Client: The target is a BrnT family toxin from Thiorhodovibrio frisius.

Target sequence: MALNFEWDETKASSNRAKHGIDFDEAVTVFTDALAITIADPSHSREEARFIDVGLSVRCRLLVVVYTERGDNIRVISCRKATSAERKEYERAT

Starting nanobody: QVQLVESGGGSVQAGGSLRLSCAASGSLSSLNAVGWFRQAPGKEREGVAALGIDTGRRYYANSVKGRFTVSLDNAKNTVYLQMNSLKPEDTALYYCAADVSRKRITINPERFDYWGQGTQVTVSA

Folding the sequences together gives this model.
């Protein structure tokens, strides 16, 4: 609930140019209760990397790459999910 | 206090499937999350998957993404791990564990308070 989001504005602009998705939209995936999180838990470090597959507030299924440090989420990139990723998202419901 | 009992382990050939069960004593509603972990000989225990009990949110290790699915059966008070497209690298002792904290869910073993005894999964080439 009390998550703080941050990102590099140059990365955000590059991501918007490449994928057509604002990081402001990307972070709304964190409100999707059905989102799937992919992690490497056996080797978690200060800069552990995660991927969320979930619906944004604009009803698009997104793949958000981020790191986590406590309650701070640093967004690295975001793109639309592929057909295969959508199938996985829908199967787990 | 919660007790967890795993079942469903066994031997299969590569490409096969198994479903593991984690039956909990008492109501699952008292738990924050149930997670699945595994430990192969000579390796550290690693998180495989977790399910947030109140939220239904699912967490997976990258190594099992797309092959394993975690789910809940409230009527049976049981959490499942469906394992498909099994590989020899999946051979391990699999544990279920419960997180009773109110913190953000993760699949780090340090976050889990109660552990089952484990069930062996063996995948032959």
């Amino acid at each position: 609930m009390a998550l703080n989001f941050e990102w590099d504005e140059t990365k955000a602009s590059s991501n918007r140019a490449k994928h057509g998705i604002d990081f402001d939209e990307a972070v709304t995936v964190f409100t999707d209760a059905l989102a799937i999180t992919i992690a490497d838990p056996s080797h978690s470090r200060e800069e552990a990397r995660f991927i969320d597959v979930g619906l944004s507030v604009r009803c698009r299924l997104l793949v958000v790459v981020y790191t986590e440090r406590g309650d701070n989420i640093r967004v690295i990139s975001c793109r639309k999910a592929t057909s295969a990723e959508r199938k996985e998202y829908e199967r787990a419901t | 206090q919660v007790q967890l009992v795993e079942s469903g382990g066994g031997s299969v050939q590569a490409g096969g499937s198994l479903r593991l069960s984690c039956a909990a004593s008492g109501s699952l509603s008292s738990l924050n999350a149930v997670g699945w972990f595994r430990q192969a000989p000579g390796k550290e225990r690693e998180g495989v998957a977790a399910l947030g009990i109140d939220t239904g949110r699912r967490y997976y290790a990258n190594s099992v993404k797309g092959r394993f699915t975690v789910s809940l059966d409230n009527a049976k008070n049981t959490v499942y791990l469906q394992m498909n497209s099994l590989k020899p690298e999946d051979t391990a002792l699999y544990y279920c564990a419960a997180d009773v904290s109110r913190k953000r869910i993760t699949i780090n073993p340090e976050r889990f308070d109660y552990w089952g005894q484990g069930t062996q999964v063996t995948v032959s080439a």

Consultant: Every structure and outcome here is computed rather than measured, with effects judged by comparing predicted interfaces.

Client: What does R57A do? In the binder's CDR2, Arg57 lies against target Ala35, hydrogen-bonds to Thr37 and forms a salt bridge with Asp52.

Consultant: It scores below the starting design, which remains the incumbent. The mutant cannot be placed reliably on the target, probably because alanine offers neither reach, charge nor a side-chain hydrogen-bond donor.

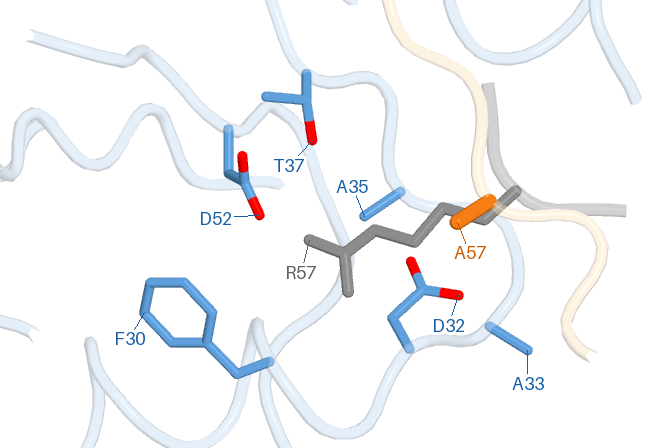
R57A near target Ala35, Thr37 and Asp52, with the old side chain gray, the new one orange and target residues blue. Here and below, any dashes link polar atoms that lie close in one sampled model; the discussion ignores those that don't recur across predictions.

Client: And R104I? In CDR3, Arg104 hydrogen-bonds to target Tyr66 and pairs with Glu68.

Consultant: Predicted affinity falls, and the binding mode becomes uncertain. Isoleucine cannot complement the negative charge of target Glu68, a likely cause.

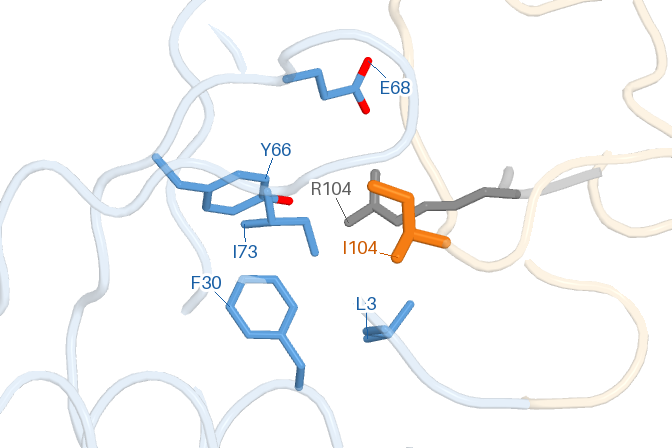
R104I near target Tyr66 and Glu68.

Client: What about R104Y, facing those same two partners?

Consultant: It comes out behind in the prediction, with no dependable placement. Tyrosine can hydrogen-bond, so the missing positive charge may be what matters.

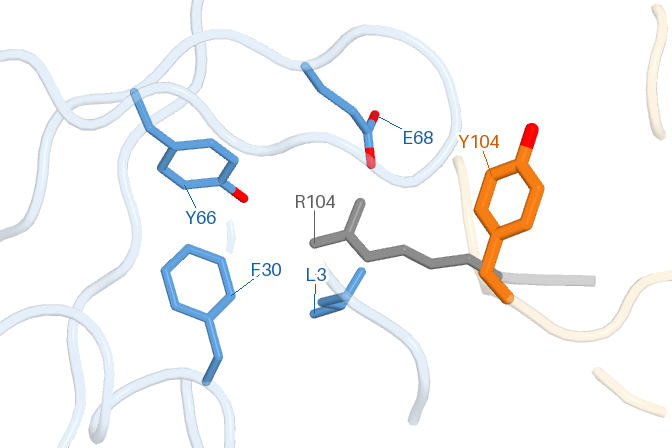
R104Y overlaid on the earlier pose, near target Tyr66 and Glu68.

Client: How does G56S/R57D/N108G fare? Binder Gly56 grazes target Ala33, Arg57 meets Ala35, Thr37 and Asp52, and Asn108 in CDR3 has no steady partner.

Consultant: The calculation disfavors it and leaves its position unresolved. The new aspartate could repel target Asp52, though the three effects cannot be separated.

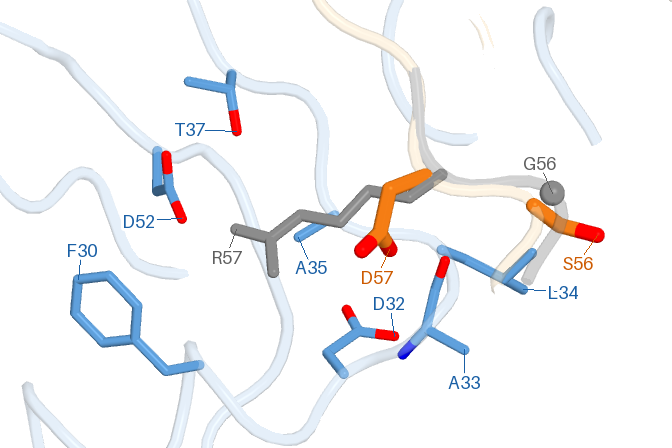
G56S/R57D overlaid on the earlier pose, near target Ala33, Thr37 and Asp52.

Client: And R57F/Y59N/R104K? It replaces both arginines just discussed, plus CDR2's Tyr59, which rests on target Thr37.

Consultant: This mutant scores below the incumbent, without a trustworthy pose. Phenylalanine cannot reproduce Arg57's polar contacts, which may contribute. Lysine keeps the charge at 104, but its own effect is hidden by the other mutations.

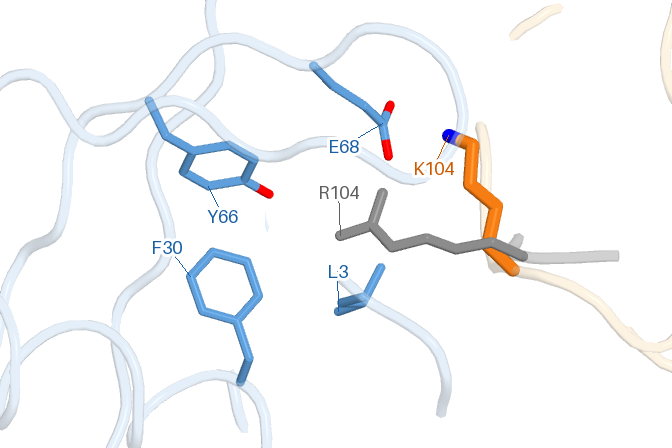
R104K overlaid on the earlier pose, near target Tyr66 and Glu68.

Client: What about R57I, where arginine meets target Ala35, Thr37 and Asp52?

Consultant: It is predicted to be deleterious, and no clear docking emerges. Together with the alanine result, this suggests that a hydrocarbon cannot replace a long, positively charged hydrogen-bond donor here.

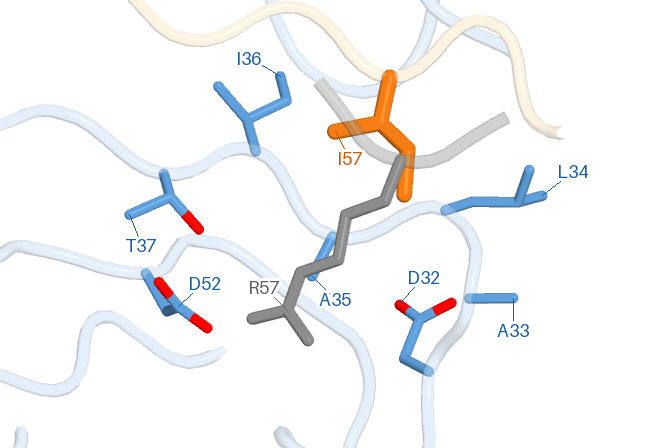
R57I near target Ala35, Thr37 and Asp52.

Client: And R58P? CDR2's Arg58 contacts target Ile36 and Ala92, hydrogen-bonds to the backbones of Leu34 and Ala92, and pairs backbone to backbone with Thr37.

Consultant: Predicted affinity falls, and the arrangement is uncertain. Proline lacks both arginine's long side chain and a backbone NH, so it probably disrupts pairing along the target strand.

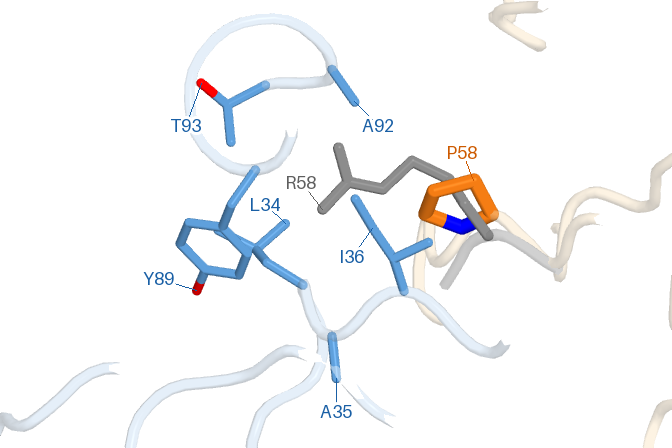
R58P overlaid on the earlier pose, near target Leu34, Ile36 and Ala92.

Client: What happens with T55D/G56F/I107V? Binder Thr55 and Gly56 only brush target Ala33, while CDR3's Ile107 sits against target Ala39.

Consultant: The combination comes out behind, with no reliable contacts to inspect. Losing glycine's small size or flexibility is one possible cause, but no mutation is isolated.

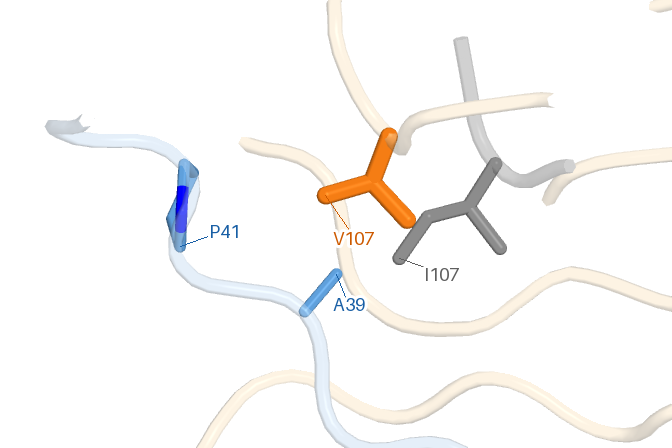
I107V near target Ala39 and Pro41.

Client: And T55W/R58L/Y59Q? Binder Thr55 skims target Ala33, Arg58 engages Leu34, Ile36, Thr37 and Ala92, and binder Tyr59 leans on Thr37.

Consultant: It is disfavored by the calculation, so the starting design stays. Its placement is unclear, although losing Arg58's side-chain hydrogen bonding could be part of the cost.

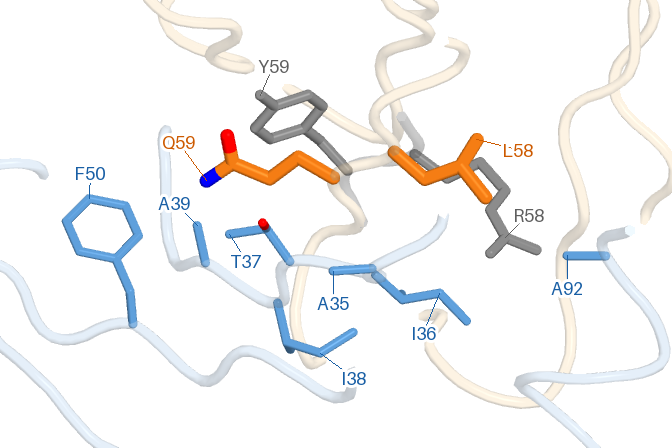
R58L/Y59Q overlaid on the earlier pose, near target Ile36, Thr37 and Ala92.

Client: What does T55P do to that glancing contact with target Ala33?

Consultant: Predicted affinity rises, making this mutant the incumbent. Pro55 settles against Ala33, and binder Arg58 gains a backbone hydrogen bond with target Ala35. Proline's ring may hold CDR2 in a useful shape while supplying a nonpolar surface.

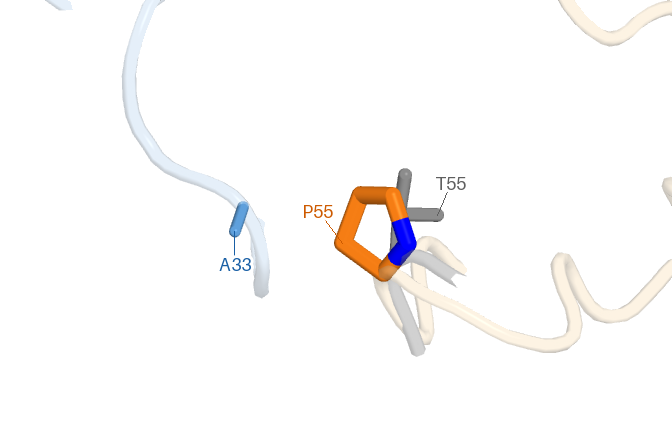
T55P beside target Ala33.

Client: With Pro55 in place, how about Y59V, where tyrosine rests on target Thr37?

Consultant: It scores far above the incumbent and is carried forward. Val59 still touches Thr37, while binder Arg58's new bond to target Ala35 disappears. The contacts do not explain so large a gain, though valine's preference for strand conformations may suit this stretch.

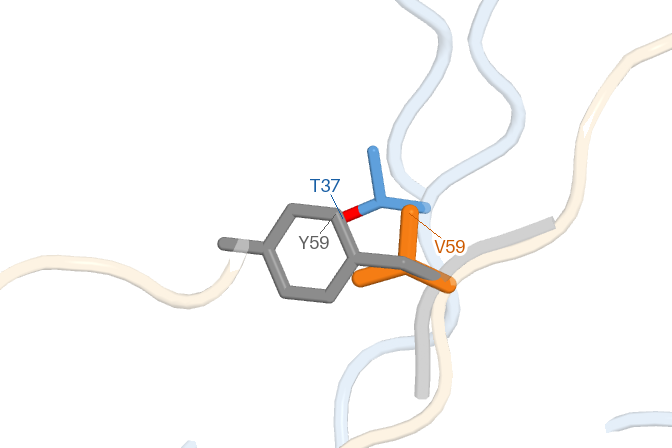
Y59V beside target Thr37.

Client: And R111K, at a CDR3 position with no steady target contact?

Consultant: It is predicted to be beneficial and joins the incumbent. Lys111 has no lasting partner on the target either, so the contacts offer no explanation.

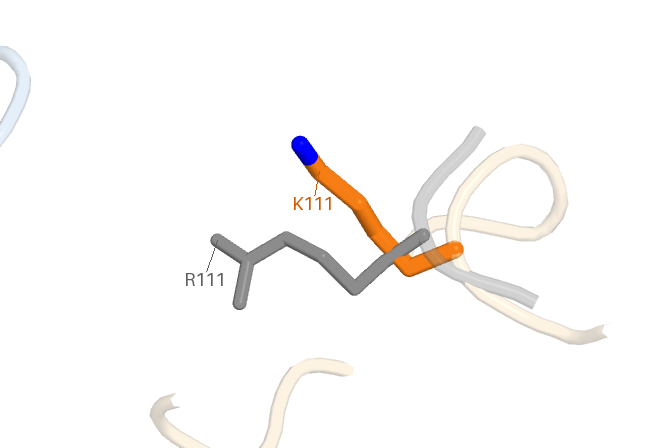
R111K, with no target residue close enough to draw.

Client: What about D54S? Asp54 in CDR2 also makes no consistent contact with the target.

Consultant: That comes out behind in the prediction, so Asp54 stays. Serine gains no steady contact, and an effect on loop shape is only a guess.

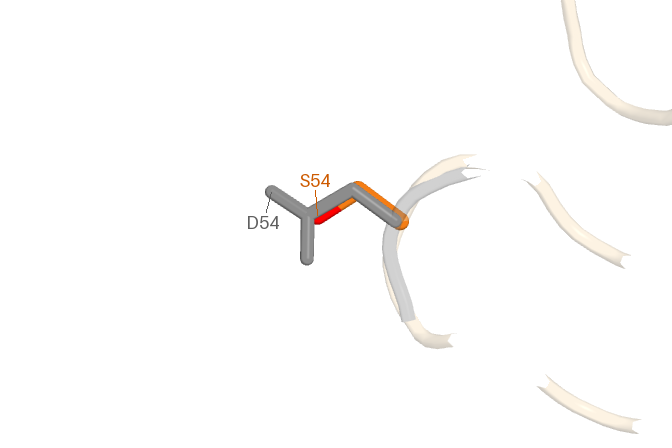
D54S, with no target residue near enough to show.

Client: How does R57K/T106G/N108S fare? Binder Arg57 now hydrogen-bonds to target Thr37 and the Ala35 backbone and pairs with Asp52. Neither CDR3 residue steadily touches the target.

Consultant: The calculation favors it, and all three mutations are kept. Lys57 retains the hydrogen bonds without the salt bridge, and binder Asn62 gains contact with target Asp40. Binder Arg58 loses its bond to target Leu34, while Arg104 loses its bond to target Tyr66 and a salt bridge it has acquired with Asp52. Hydrogen bonding at 57 may therefore matter more than its salt bridge, but no single mutation can take the credit.

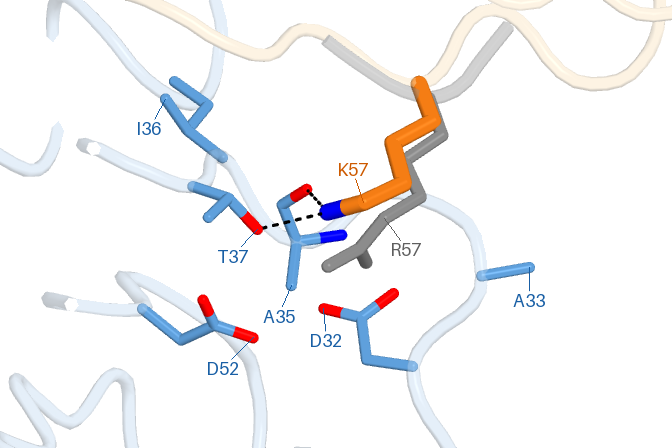
R57K near target Ala35, Thr37 and Asp52.

Client: What does R104Y do in this background, where arginine pairs only with target Glu68?

Consultant: Predicted affinity falls, so arginine stays. Tyr104 finds no steady partner, and binder Leu51 and Leu72 lose their contacts with target Thr93. This again points to the value of the charge pair.

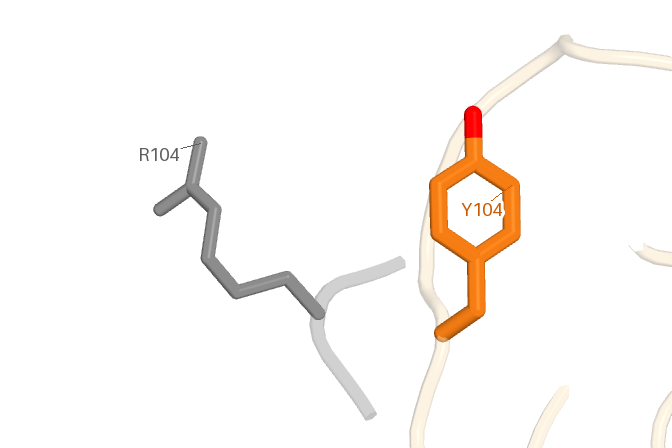
R104Y, with the old binder overlaid on the new pose and no target residue close enough to draw.

Client: And G56M? Binder Gly56 now lightly touches target Leu34 and Thr93.

Consultant: It scores far below the incumbent and is dropped. Met56 lies against Thr93, but binder Leu51 loses its packing there, Leu72 its backbone bond to Thr93, and Pro55 its contact with target Leu34. The added bulk seems to displace several interactions.

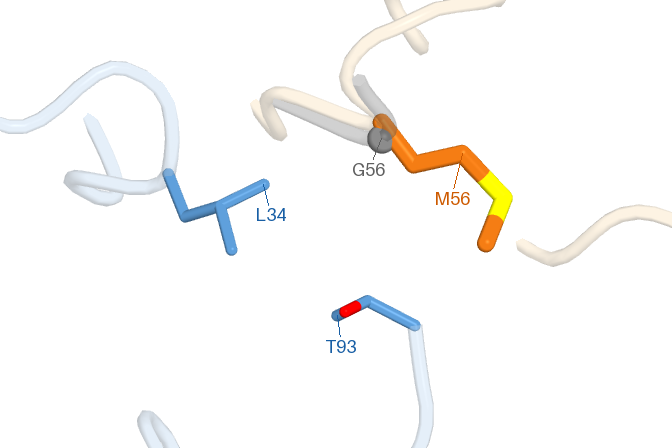
G56M near target Leu34 and Thr93.

Client: Which design is best overall?

Consultant: The incumbent carrying T55P/R57K/Y59V/T106G/N108S/R111K, which scores far above the start and has a confidently predicted interface.

Its sequence: QVQLVESGGGSVQAGGSLRLSCAASGSLSSLNAVGWFRQAPGKEREGVAALGIDPGKRVYANSVKGRFTVSLDNAKNTVYLQMNSLKPEDTALYYCAADVSRKRIGISPEKFDYWGQGTQVTVSA

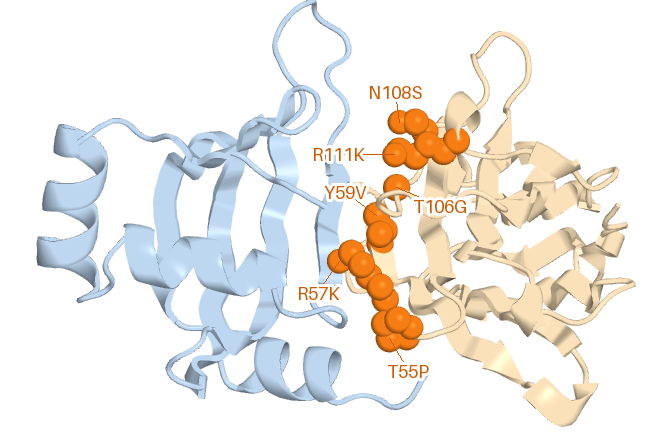
The final complex, with the target pale blue, the binder pale orange and side chains that differ from the start as orange spheres.

Client: What does this target want from a binder?

Consultant: The predictions favor backbone pairing of binder Arg58, Tyr60 and Asn62 with the target strand at Thr37 and Ala39. Around it, binder Tyr60, Asn62 and Lys65 cover target Ile38, and Ile107 meets target Ala39. Binder Arg58 also reaches the target backbone at Glu88, Tyr89 and Arg91, while binder Leu51, Ser71 and Leu72 hold target Thr93.

On the binder, they favor proline at 55, glycine at 56, a long, positive hydrogen-bond donor at 57, arginine at 58, valine at 59, and arginine at 104 opposite target Glu68. Asp54 and Lys111 are preferred for reasons the contacts do not reveal. They disfavor bulk at 56, nonpolar side chains at 57, proline at 58 and uncharged replacements at 104.